# Designing a minibinder against a PilZ domain

This site asks a binder to handle several kinds of chemistry at once: exposed backbone that needs hydrogen-bond partners, greasy methionines and leucines, and charged residues close beside them. The target is a PilZ domain-containing protein from Pseudomonadaceae. All structures and binding effects described here are computed rather than measured.

Target sequence: MSFHDQQYSEKRDFMRMTMDTSARLSTGDLELDVVCRDLSNQGALVISQQPVTEGATVGLTISSPTPGLQGLQAKGDVVRCEPEDNGQFSIGLRFDSLS

Starting binder, 83 residues: SRTILARVKFTLKGVNIDPLLYKEGKEVKVDVTAQLVADPSKVASKRITIKAREFDPNGEPNMRLLRRVIQILIGILIAKLKQ

Initially, the binder's fifth strand pairs with the backbone of target Arg16 and Thr18, and the following loop meets target Phe14. The binder's helix runs from target Asn41, past Met17, to the target loop around Thr66. Each variant is made from the best design so far, the incumbent, and compared with it.

1. Q: Does F55W improve predicted binding, or is it a liability? A: Neither; it's neutral. Both rings at this binder loop position only graze target Phe14, so the larger one apparently adds little useful surface.

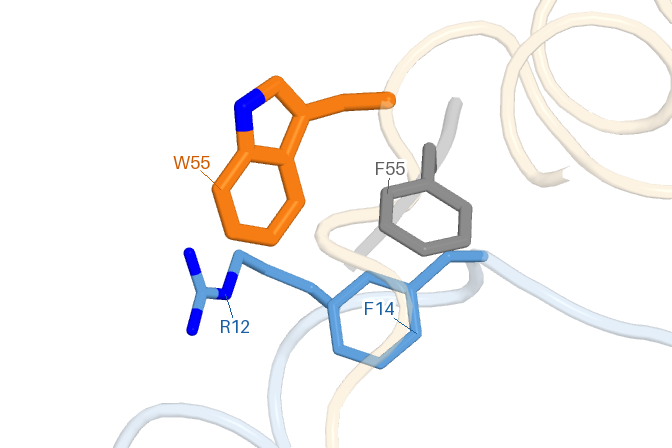
F55W near target Arg12 and Phe14, with the old binder overlaid on the new pose, the old side chain gray, the new one orange and target residues blue. Each close-up shows one of several predicted models, with close polar atoms joined by dashes; the text goes by what most predictions agree on, which may be fewer bonds.

2. Q: Verdict on Q71M? A: Neutral, as modelled. Methionine in the binder's helix rests against target Leu69 just as glutamine does, while binder Arg68 loses contact with target Leu72.

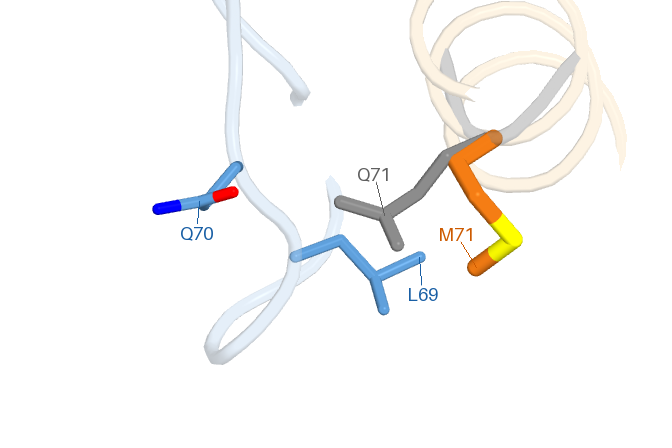
Q71M beside target Leu69 and Gln70.

3. Q: If the D56R variant were made, would it lose grip on the target? A: Yes, its grip is predicted to loosen. Binder loop residue Asp56 lies against target Phe14, whereas arginine finds no steady partner. Binder Pro61 and Asn62 also lose their hydrogen bonds to target Asn41, suggesting that the disturbance reaches the helix.

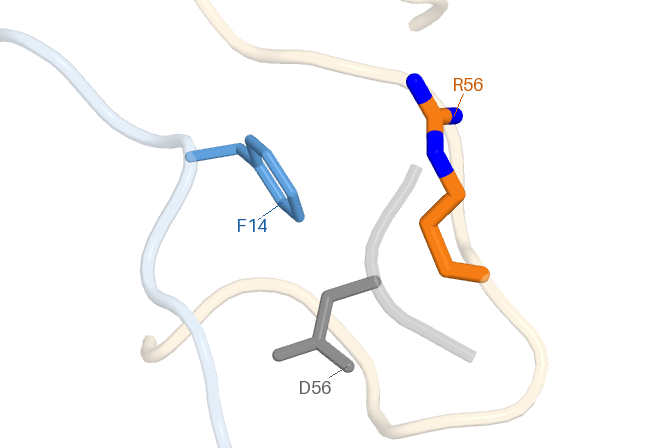
D56R near target Phe14, with the old binder overlaid on the new pose.

4. Q: Compare the I4L, D56T variant with the incumbent: which binds more tightly? A: The incumbent is predicted to. Binder Leu4, in the first strand, brushes target Thr66 as isoleucine does, and binder Thr56 still meets target Phe14. The contacts don't explain the loss, and neither replacement is isolated.

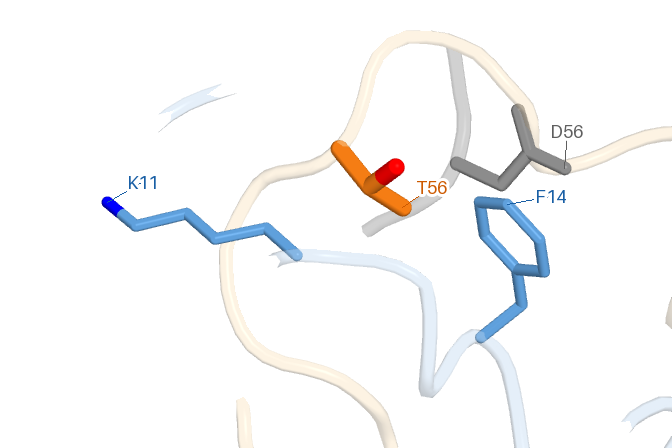
D56T with target Lys11 and Phe14.

5. Q: Does E54M with I78Y improve binding, or is it a liability? A: Neither; the prediction is neutral. Binder loop position 54 gives up its contact with target Phe14, while Tyr78 in the binder's helix preserves isoleucine's contact with target Thr66.

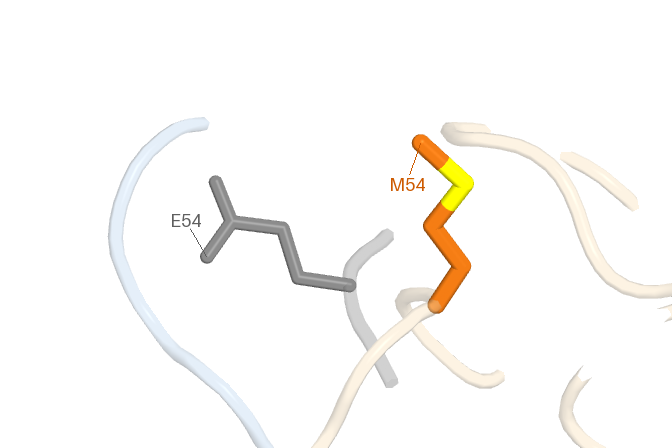
E54M, with the old binder overlaid on the new pose and no target residue close enough to draw.

6. Q: Verdict on K13Y with G59H? A: Beneficial in the prediction, and both loop replacements carry forward. Binder His59 reaches target Asp13, where glycine has no side chain to offer. Neither lysine nor tyrosine at binder position 13 makes steady contact here. Histidine is the more obvious contributor, but the pair is not separated.

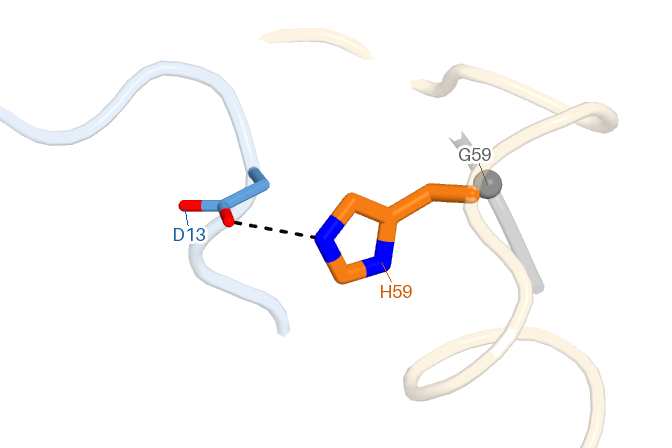
G59H beside target Asp13.

7. Q: If the E54W, L65S variant were made, would it lose grip? A: Yes, its predicted grip loosens greatly. In the binder's helix, Leu65 touches target Met17, Ser40 and Asn41. Serine gains hydrogen bonds to that asparagine but abandons the methionine, plausibly a poor trade for nonpolar burial. Binder Trp54, like the glutamate here, only skims the target, though it may share the blame.

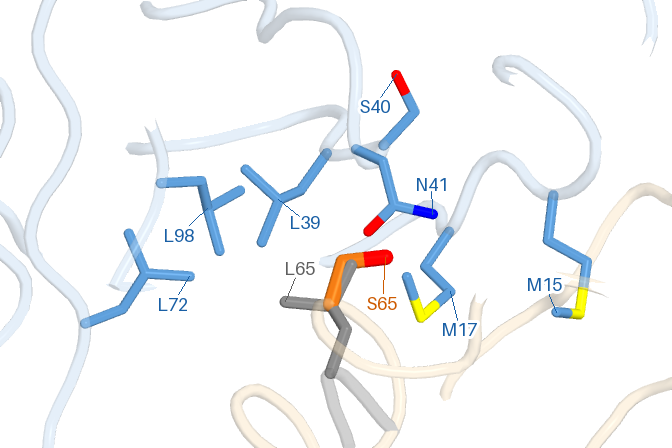
L65S among target residues including Met17, Ser40 and Asn41.

8. Q: Compare the K51P variant with the incumbent: which binds more tightly? A: K51P is predicted to, and becomes the incumbent. Binder Lys51, in the fifth strand, shares a backbone hydrogen bond with target Arg16 but brings two positive charges together. Proline gives up that bond and nestles against the arginine, while binder Glu54 gains a hydrogen bond to the arginine's backbone. Relief of repulsion may contribute.

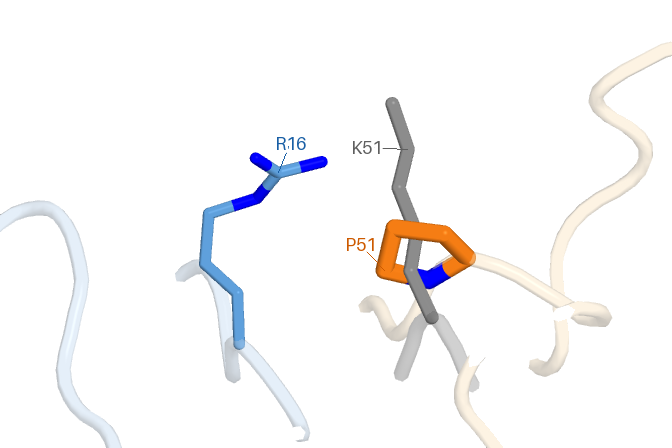
K51P beside target Arg16, with the old binder overlaid on the new pose.

9. Q: Does H59Q with V69I improve binding, or is it a liability? A: Neither; computed binding is about the same. Glutamine in the binder's loop loses histidine's hydrogen bonds to target Arg12 and Asp13, and binder helix position 69 switches from target Met17 to Leu39. The effects could be small or could cancel.

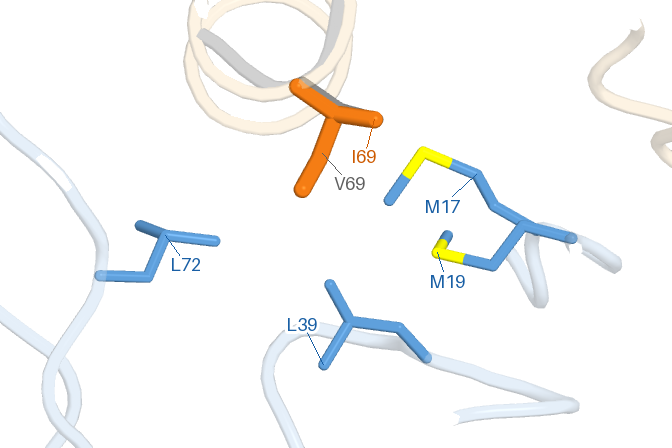
V69I among target Met17, Met19, Leu39 and Leu72.

10. Q: Verdict on K42R? A: Predicted to be neutral. This position in the binder's fifth strand keeps its positive charge, and neither side chain steadily engages the target.

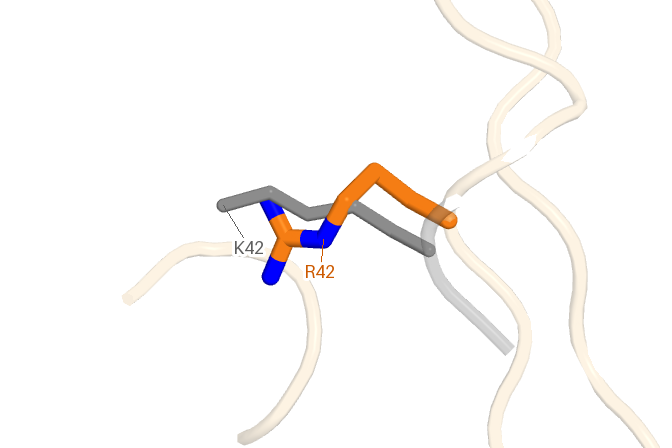
K42R, with no target residue close enough to draw.

11. Q: If the E54I variant were made, would it lose grip? A: Yes, a looser grip is expected. Binder Glu54 now touches target Phe14 and Met15, and holds target Arg16 through both a salt bridge and a hydrogen bond to its backbone. Isoleucine keeps only the methionine contact, and binder His59 lets go of target Asp13. The carboxylate seems to matter once it engages the arginine, which it does not yet do when variant 5 is tried.

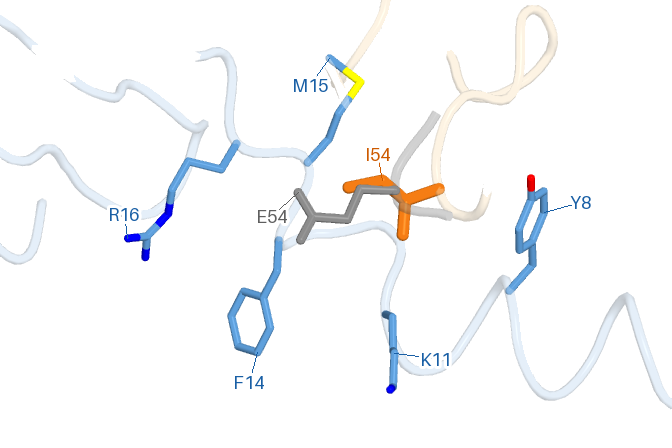
E54I with target residues including Phe14, Met15 and Arg16.

12. Q: Compare the I48T variant with the incumbent: which binds more tightly? A: Neither; they look equivalent in the prediction. This binder strand position exchanges nonpolar contact with target Met17 for a hydrogen bond to the backbone of target Thr18, apparently an even trade.

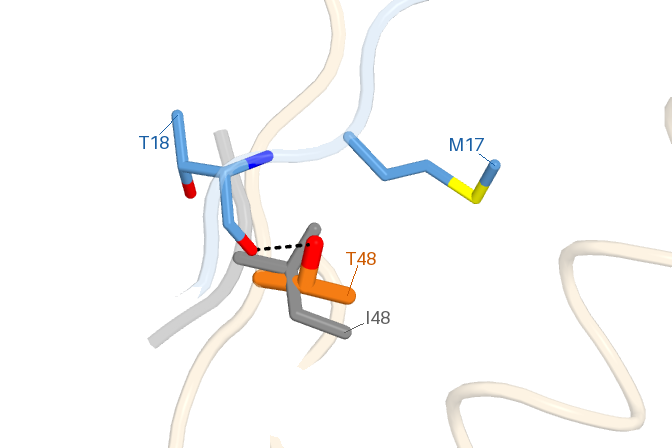
I48T beside target Met17 and Thr18.

13. Q: Does E54M with Q71F improve binding, or is it a liability? A: It's a predicted liability. Binder Met54 retains target Met15 but loses target Phe14 and Arg16, echoing E54I. Binder Phe71 also makes less contact with target Leu69 than glutamine does, so either replacement could contribute.

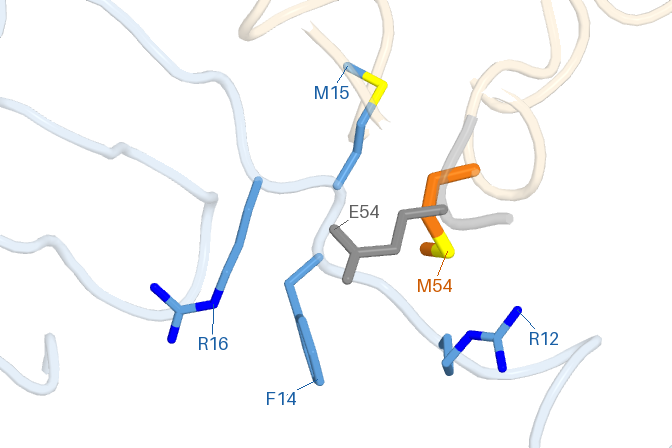
E54M with target Arg12, Phe14, Met15 and Arg16.

14. Q: Verdict on L65R with G75Y? A: Severely detrimental in the prediction, and the variant cannot be placed reliably on the target. In the incumbent, binder Leu65 sits among target Met17, Ser40, Asn41, Leu72 and Leu98, while binder Gly75 lightly touches target Pro65 and Thr66. Burying a charge or crowding this helix face could be responsible, but the new contacts are unknown.

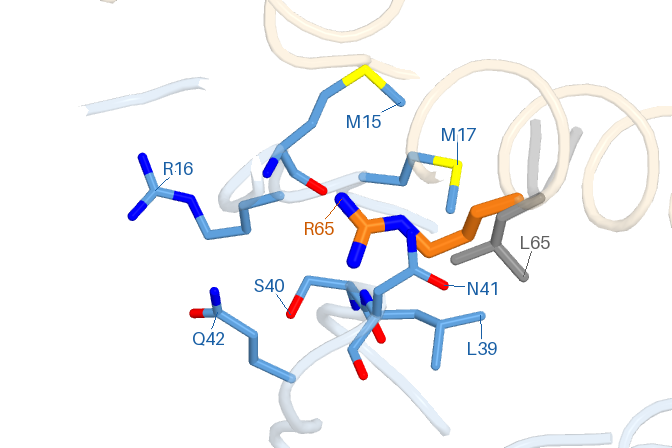
L65R overlaid on the earlier design's pose, near target residues including Met17, Leu39, Ser40 and Asn41.

15. Q: If the P61E variant were made, would it lose grip? A: No, its predicted grip tightens greatly, and it becomes the incumbent. At the start of the binder's helix, glutamate keeps proline's backbone hydrogen bond to target Asn41, so the local contact doesn't explain the gain. Farther away, binder Leu12 now meets target Leu69, and binder Tyr13 touches target Thr66 and hydrogen-bonds to the backbone of target Pro67. The binder may settle differently.

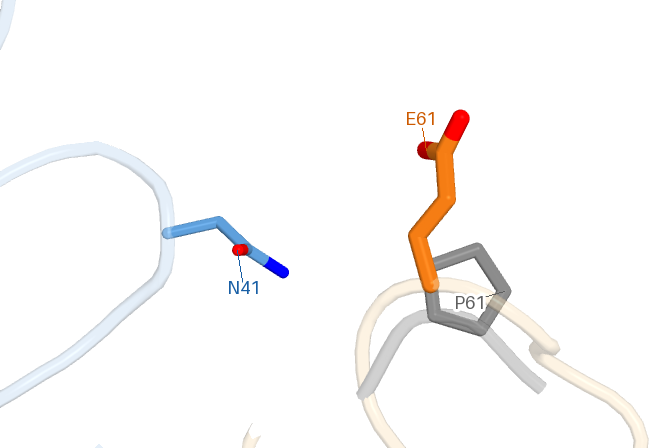
P61E beside target Asn41.

16. Q: Compare the F55I, L66P variant with the incumbent: which binds more tightly? A: The incumbent, by a wide predicted margin. Binder loop position 55 loses a glancing contact with target Met15, while binder Pro66 keeps leucine's contact with target Met17. Proline lacks the amide hydrogen needed within a helix, so distortion is plausible, though its effect is not isolated. Binder Glu54 and Asn62 also lose hydrogen bonds to the target's backbone.

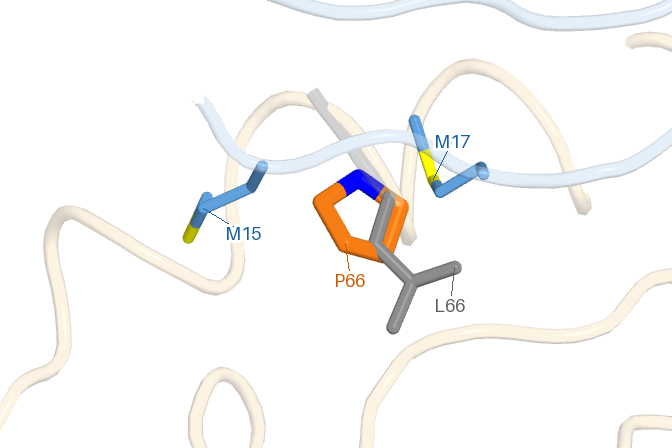
L66P near target Met15 and Met17.

17. Q: Does I74F improve binding, or is it a liability? A: Neither; it's modelled as neutral. Either side chain on the binder's helix only grazes target Leu69. Elsewhere, binder Lys46 gains a salt bridge to target Asp20 and binder Leu12 parts from target Leu69, with no evident net benefit.

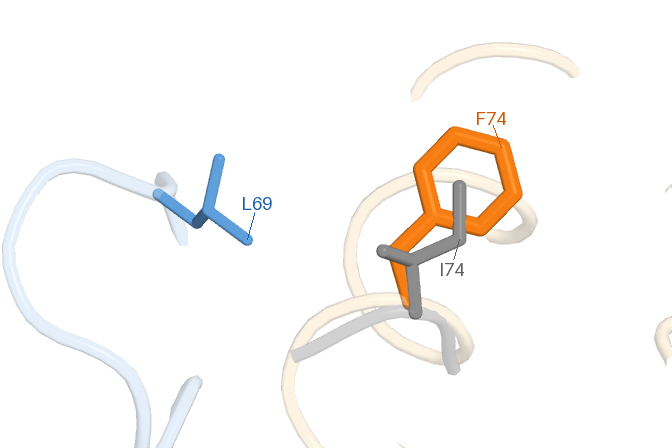
I74F beside target Leu69.

The best design carries K13Y, K51P, G59H and P61E. It is predicted to bind far better than the starting design, with a confidently modelled interface.

Final sequence: SRTILARVKFTLYGVNIDPLLYKEGKEVKVDVTAQLVADPSKVASKRITIPAREFDPNHEENMRLLRRVIQILIGILIAKLKQ

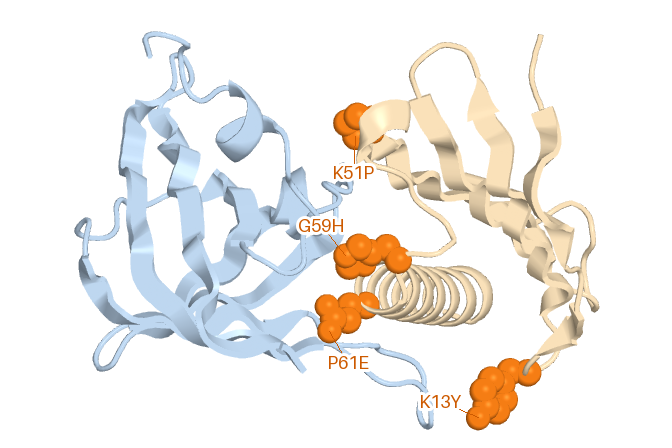
The final complex, with the target pale blue, the binder pale orange and side chains that differ from the start as orange spheres.

The predictions favor a binder helix with a nonpolar face: Leu65, Leu66 and Val69 around target Met17, Ile72 against target Ile62 and Leu72, and binder Ile76 and Ala79 against target Pro65. Hydrogen bonds frame this patch, from binder Thr49 to the backbone of target Thr18 and from binder Glu61 and Asn62 to target Asn41.

Near target Arg16, they favor uncharged proline at binder position 51 together with glutamate at 54. They strongly prefer glutamate to proline at binder position 61, and support binder Tyr13 and His59 as a pair. They disfavor arginine at binder position 56 and a nonpolar replacement for Glu54 once it engages the target's arginine. On the less certain evidence of paired replacements, they also argue against serine or arginine at binder position 65, bulk at 75 and proline within the helix at 66.